Researcher: The target is a DUF4442 domain-containing protein from a Deltaproteobacteria bacterium.

Target sequence: MSLAVIDQALRGVPYVASLGIRVEEARAGHVVLRIPYGKTVTNHAGAISTGAIFSVGEMAAAVVLATHPVLGKLVSLQKSARVKYFVPATKDVTAHASVTSEMVRGVEGGIGTGTAQVEVPVKVLDGHGTDVAELLCTFTFRAR

Starting minibinder: SNFSYSAIISLLLNFAAQAAEAENEEDAKKDVKEMAKILAKYINNDEDLKRVKKLIEQMAKAAEEEKDPASKLIAKLLKKLLDMLEKKRKKQ

Co-folded model of the target and the binder:
């Protein structure tokens, strides 16, 4: 699945489009999304709003599951998310998410019992690799 | 709120990834029908339908503009999904 298709899916959501979120990397089980720094996403103090950071983190988790060759074949829904904010972001940020073998085994082990879920960790970094925020997004799964 | 863009995006991205791997037309038709049924659960009125259709159209256009066979198949199946969603609402 091409970056252009993913990028247009994200841009089709008015709120996501307003944040300027772009797909920087996407491959099987790995994604990087970017928020460009600018006035549309910053608070009065000139930092990227915590809402924008949360949104790019949630989207990274959703996209990484969709790109995975096993998990992308299942129906997934976000159940919840937790976030920690470490430092203000005054430059572009990137949200990084990956799918591990342990996550896949956990989902596969629960799919037949209606208990399949996974926590998807997302790191939000600035251009210097500084930790800006961290999310844990919980998704539930069922077979199609 | 019943309507959720994030849920719709997740479902449509899952559909597009599956469409890229379709091995035969019969499996592809089954996938389209199943996804239309799932999406219908999130569409409660004509406004929700318009939002979902617009999103599918944007994704299909982006996929058509790619030159690889997987993207062309994605675009074809997204268009079939769009057609099926229109038929379901008109029969209600």
């Amino acid at each position: 699945m091409s970056l252009a298709v993913i990028d247009q899916a994200l841009r089709g959501v008015p709120y996501v489009a307003s944040l300027g979120i772009r797909v920087e990397e996407a491959r099987a089980g790995h994604v990087v999304l970017r928020i460009p720094y600018g006035k549309t996403v910053t608070n009065h103090a000139g930092a990227i709003s915590t809402g924008a950071i949360f949104s790019v983190g949630e989207m990274a988790a959703a996209v990484v599951l969709a790109t995975h060759p096993v998990l992308g074949k299942l129906v997934s829904l976000q159940k919840s998310a937790r976030v920690k904010y470490f430092v203000p972001a005054t430059k572009d940020v990137t949200a990084h998410a990956s799918v591990t073998s342990e996550m896949v085994r956990g989902v596969e082990g629960g799919i037949g019992t209606g208990t399949a879920q996974v926590e998807v960790p997302v790191k939000v970094l600035d251009g210097h690799g500084t930790d800006v925020a961290e999310l844990l997004c919980t998704f539930t799964f069922r077979a199609r | 709120s019943n309507f959720s863009y994030s849920a719709i995006i997740s479902l449509l991205l899952n559909f597009a990834a599956q469409a890229a791997e379709a091995e035969n037309e019969e499996d592809a038709k089954k996938d389209v029908k199943e996804m239309a049924k799932i999406l219908a659960k999130y569409i409660n009125n004509d406004e929700d339908l318009k939002r979902v259709k617009k999103l599918i159209e944007q994704m299909a256009k982006a996929a058509e503009e790619e030159k690889d066979p997987a993207s062309k198949l994605i675009a074809k199946l997204l268009k079939k999904l769009l057609d099926m969603l229109e038929k379901k609402r008109k029969k209600q």

Modeller: All structures and binding effects discussed here are computed, not measured.

Researcher: How does A62L in the binder affect binding?

Modeller: Negatively, the prediction says. Binder A62, in helix 3, rests against target V5 and Q8. With leucine, no reliable binding arrangement emerges, so the cause is unclear.

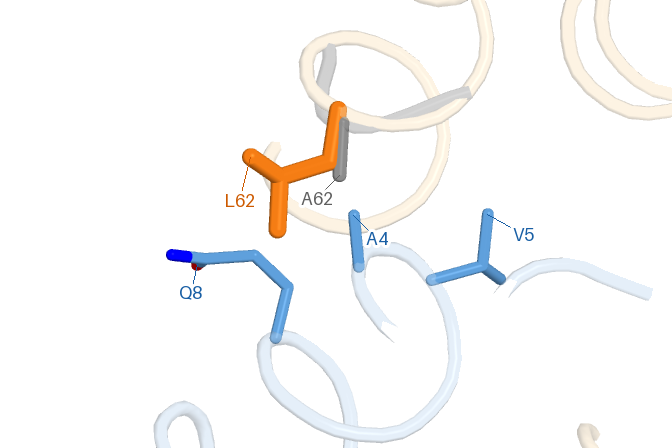
A62L overlaid on the earlier pose near target A4, V5 and Q8, with the old side chain gray, the new orange and target residues blue. Here and below, any dashes link polar atoms that lie close in one sampled model; the discussion ignores those that don't recur across predictions.

Researcher: Is A16R a gain, a loss or neutral?

Modeller: A predicted loss. Binder A16, in helix 1, grazes target M1, whereas arginine hydrogen-bonds to target Q8. The binder shifts and trades contacts, including losing the one between its L13 and target I6, which may outweigh the new bond.

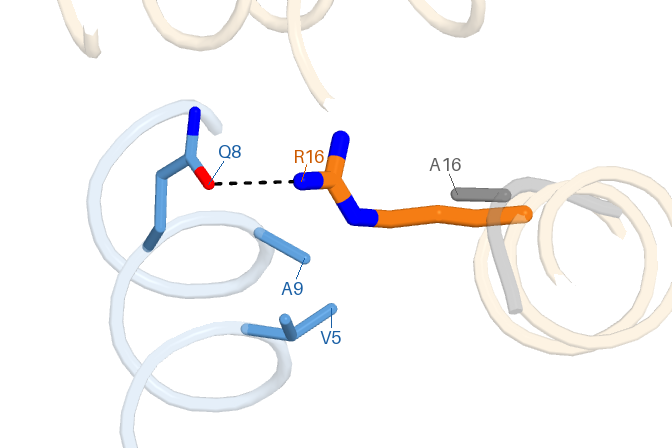
A16R near target V5, Q8 and A9, with the old binder overlaid on the new pose.

Researcher: Is binding lost with L13N?

Modeller: Yes, predicted binding declines sharply. Binder L13, in helix 1, nestles among target M1, I6, V63 and A66, and the mutant cannot be placed reliably. A polar amide probably suits this hydrophobic patch poorly.

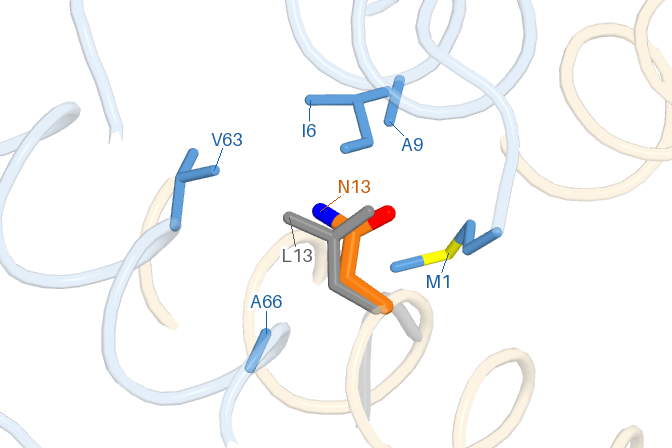
L13N overlaid on the earlier pose near target M1, I6, V63 and A66.

Researcher: Does L13F+A62L bind more tightly than the running best?

Modeller: No, predicted binding is far weaker, with no dependable pose. It fares worse than A62L alone, suggesting that phenylalanine, though hydrophobic, fits leucine's site poorly.

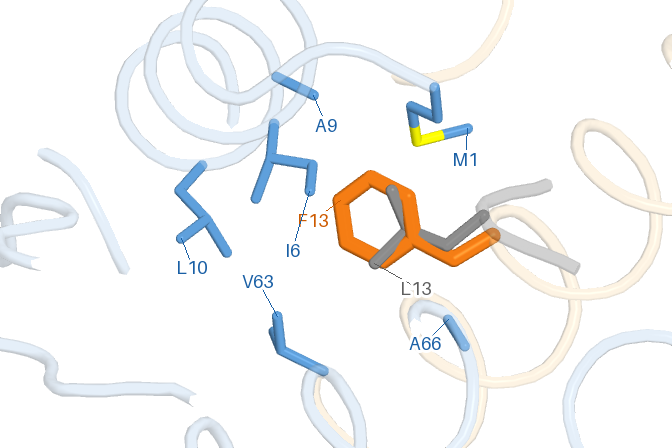
L13F among target M1, I6, V63 and A66.

Researcher: Is I9K a stronger binder?

Modeller: No, it is predicted to be weaker. Binder I9, in helix 1, meets target A9 and V13; lysine keeps only V13. The binder shifts, gaining some contacts but pulling its Y5 and L13 off earlier partners. Charge is probably unwelcome on this nonpolar surface.

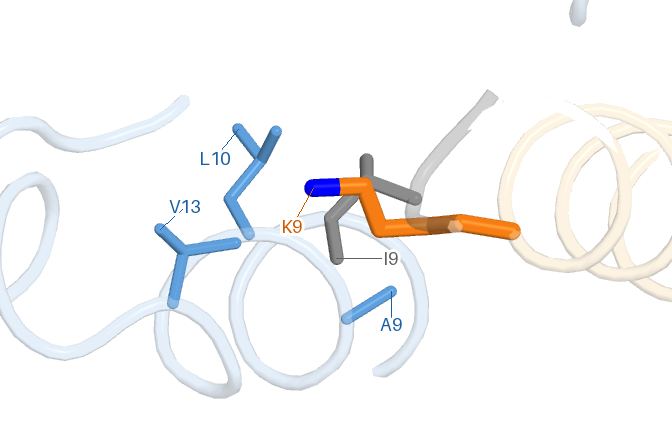
I9K beside target A9, L10 and V13.

Researcher: What is the impact of Q18H?

Modeller: Negligible, as modelled. Binder Q18, in helix 1, lies against target K73. Histidine adds hydrogen bonds to target R144 and the backbone of G72 and K73, while binder L13 loses target A66. Such bonds compete with water, which may limit their value. The starting design remains the running best.

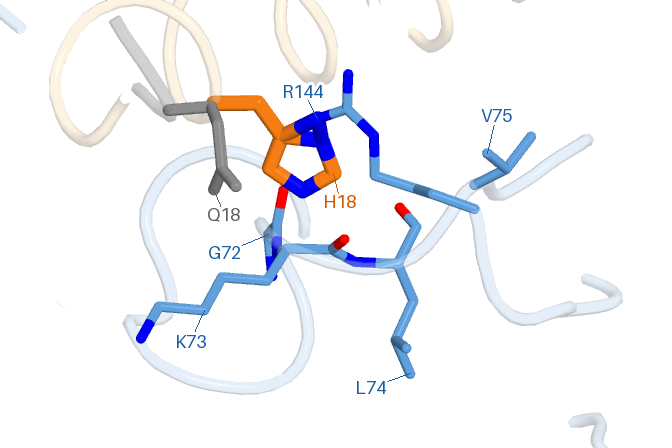
Q18H near target G72, K73 and R144.

Researcher: Would you label Y5M a gain, a loss or neutral?

Modeller: A large predicted gain, making it the running best. Binder Y5, in helix 1, contacts target V13 and P14, while methionine only brushes target G12. The binder resettles: its I9 reaches target G12, its L11 meets target R144, and its N14 hydrogen-bonds to the backbone of target A66. Binder K41 also leaves the like-charged target R142. Despite some lost contacts, replacing the rigid ring may allow a better overall fit.

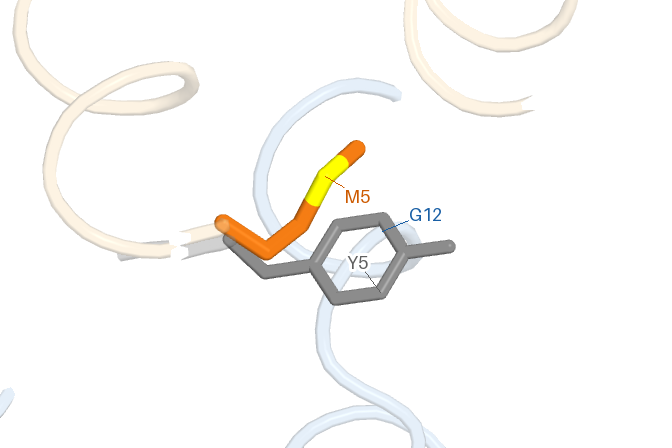
Y5M near target G12, with the old binder overlaid on the new pose.

Researcher: Does adding A16S+E66N cost binding?

Modeller: Yes, predicted binding falls steeply, and the binder sits differently. Its position 16 skims target A9 instead of V5, and its loop position 66 moves from target A4 to Q8. Neither substitution can be blamed individually.

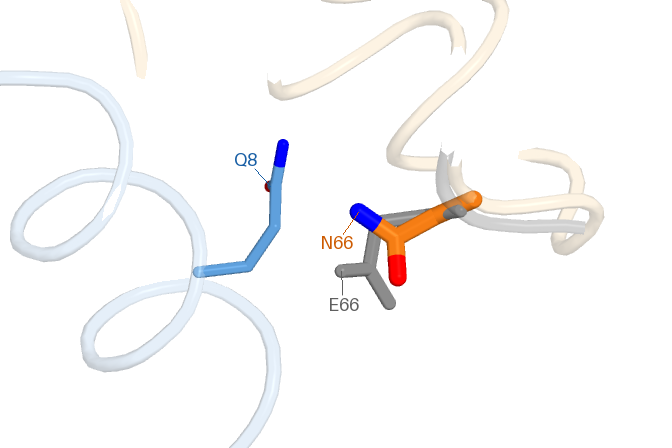
E66N near target Q8, with the old binder overlaid on the new pose.

Researcher: Does I9V+Q58N bind more tightly than the running best?

Modeller: Yes, it is predicted to, and both substitutions carry forward. Binder V9 keeps target A9 and G12 and adds V13. In helix 3, binder N58 still touches target Q8 but lacks glutamine's hydrogen bond. Shorter side chains may seat more snugly against this target helix, though their contributions cannot be separated.

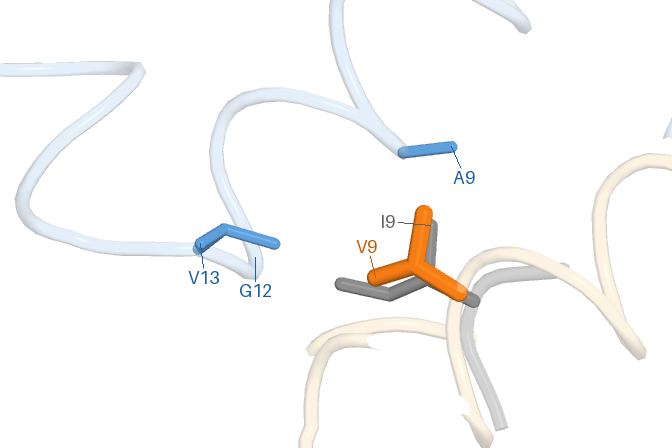
I9V beside target A9, G12 and V13.

Researcher: Is S10L+L55T a stronger binder?

Modeller: Yes, stronger as computed, and it becomes the running best. Binder S10, in helix 1, hardly reaches target A66, whereas leucine covers target A62, V63 and A66. Binder T55, in helix 3, retains target A9 and G12. Binder M5 and R51 now meet target P14, and binder I74 meets target M1. Burying more nonpolar surface plausibly helps, but neither substitution is tested alone.

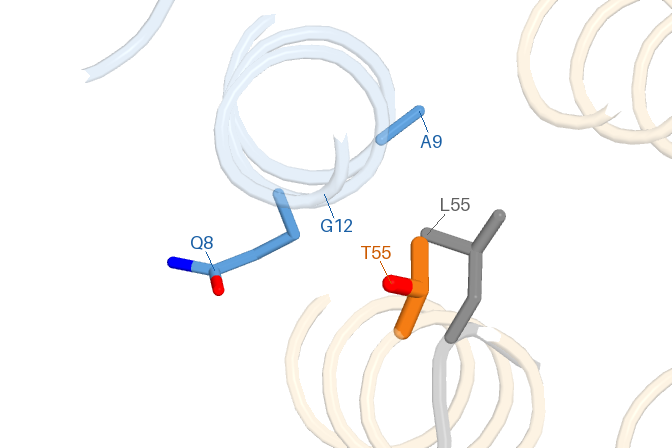
L55T beside target Q8, A9 and G12.

Researcher: How would you describe the impact of A70Q?

Modeller: Negligible, by prediction. Neither side chain at this helix 4 position makes lasting contact with the target, and alanine stays.

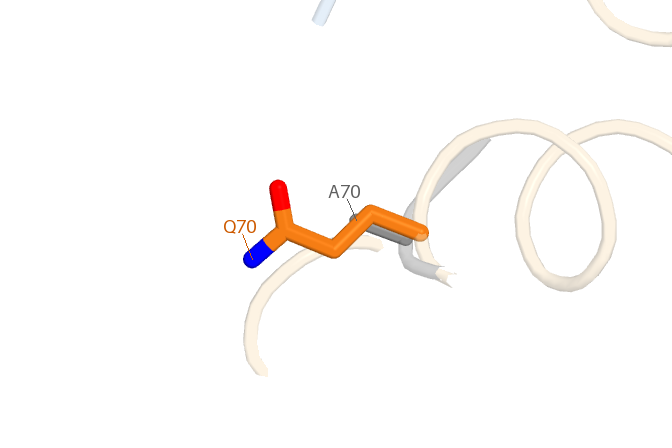
A70Q, with no target residue near enough to draw.

Researcher: And S1K+K88V: gain, loss or neutral?

Modeller: Neutral, as modelled. The binder's first residue and position 88 in helix 4 lack steady target contacts before and after. Neither substitution is kept.

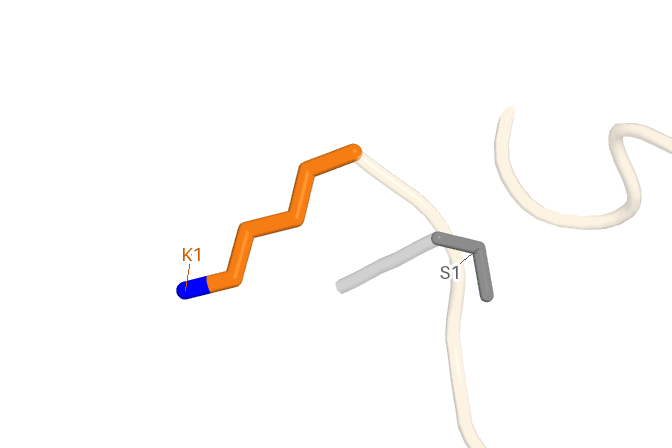
S1K, with no target residue near enough to draw.

Researcher: Is binding lost with V9Y+E21Q?

Modeller: Yes, it is expected to decline. Tyrosine hydrogen-bonds to the backbone of target G12 but gives up target A9, while binder position 21, in helix 1, loses its faint touch on target P69. The pose moves, separating binder M5, L10 and I74 from target P14, V63 and M1, respectively. The ring may be too bulky, though E21Q could contribute.

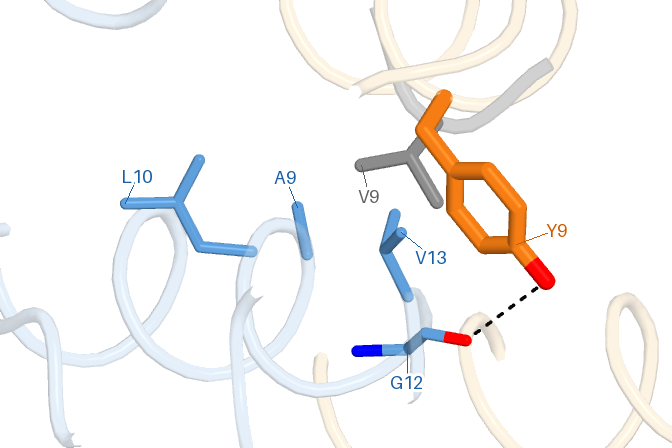
V9Y beside target A9, G12 and V13.

Researcher: Does A63T bind more tightly?

Modeller: No, modelled binding is weaker. At this helix 3 position, both alanine and threonine only graze target V5. Binder M5 loses target P14, but the local contacts offer no clear explanation.

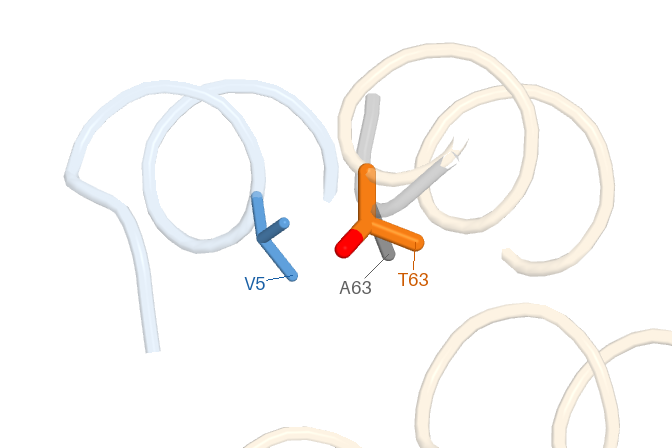
A63T beside target V5.

Researcher: Is L13N+M59N stronger than the running best?

Modeller: No, it is predicted to be much weaker. Binder L13 contacts target I6, A9 and V63, and binder M59, in helix 3, covers target V5, Q8 and A9. With both polar, no trustworthy pose remains. L13N alone is damaging in the starting design, so the share of M59N is unknown.

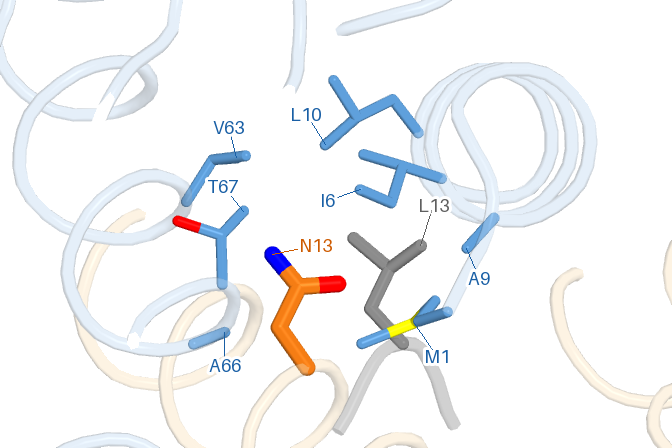
L13N among target I6, A9 and V63.

Researcher: What effect does A62N+A63S have?

Modeller: A strongly negative one, as computed. Binder position 62 trades packing against target A4 and V5 for a hydrogen bond to the backbone of target Q8, and position 63 drifts from target V5 to Q8. The shifted binder gains polar contacts through its S6, but its V9 loses target A9 and G12. The new bonds apparently cannot repay the lost packing.

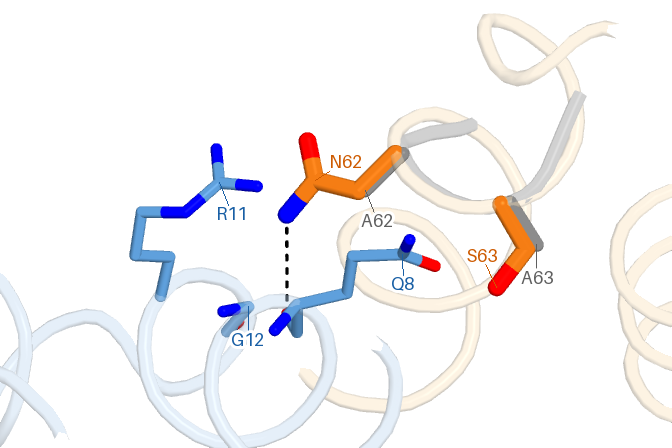
A62N+A63S near target Q8, R11 and G12, with the old binder overlaid on the new pose.

Researcher: How would you label A17S+A62E?

Modeller: Neutral, by prediction, and it is not kept. Binder position 17, in helix 1, still skims target M1 and T67. Binder E62 retains target A4 and V5 and adds Q8, so size or polarity alone seems not to explain the other mutants at 62.

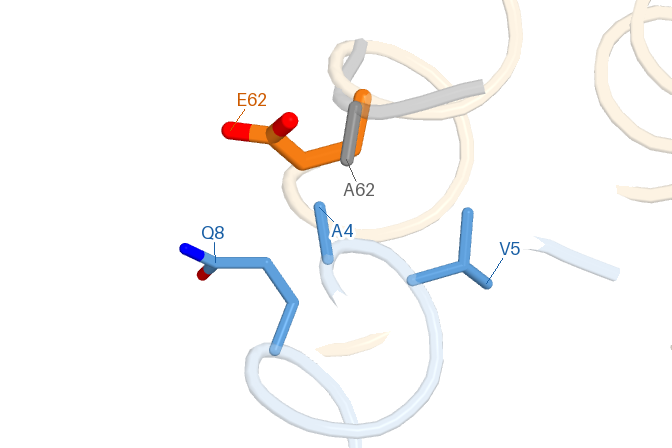
A62E beside target A4, V5 and Q8.

Researcher: Is binding lost with S6E+Q18R?

Modeller: No, it is predicted to be preserved. In helix 1, binder E6 presses against target M59, which serine only brushes, but nears the like-charged target E58. Binder R18 leaves target K73 and sits near the positive target R144. Added packing and repulsion may offset each other.

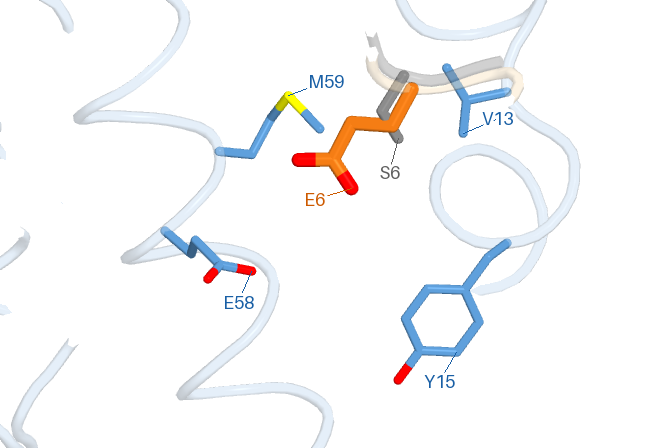
S6E near target V13, Y15, E58 and M59.

Researcher: Which design is best overall?

Modeller: The one carrying Y5M+I9V+S10L+L55T+Q58N, with a confidently modelled interface and predicted binding far better than the start.

Final sequence: SNFSMSAIVLLLLNFAAQAAEAENEEDAKKDVKEMAKILAKYINNDEDLKRVKKTIENMAKAAEEEKDPASKLIAKLLKKLLDMLEKKRKKQ

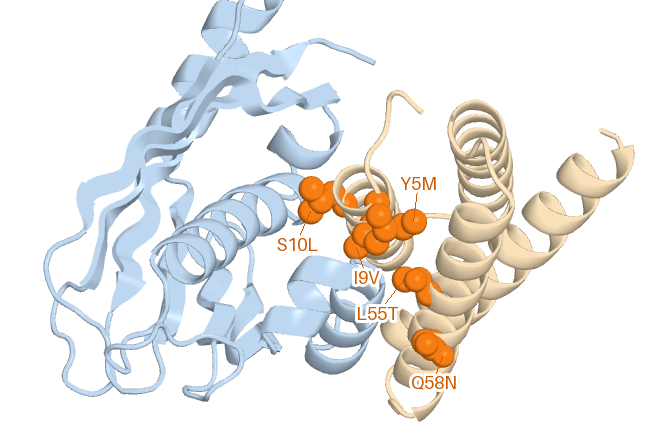
The final complex, with the target pale blue, the binder pale orange and side chains that differ from the start as orange spheres.

Researcher: What does this target want from a binder?

Modeller: The predictions favor an aliphatic face on binder helix 1: compact V9 against target A9, G12 and V13, L10 against target A62, V63 and A66, and L13 against target I6, A9 and V63. At binder position 5, they strongly favor flexible methionine over tyrosine. Binder N14 supplies hydrogen bonds to target R144 and the backbone of target A66 and G72.

On helix 3, the favored design lays modest-sized T55, N58 and A62, with hydrophobic M59, along the target's first helix. Some of these choices are supported only as pairs.

The predictions argue against lysine and probably tyrosine at binder position 9, asparagine and probably phenylalanine at 13, arginine at 16, leucine at 62 and threonine at 63. Overall, they favor well-fitted nonpolar packing over extra hydrogen bonds that disturb it.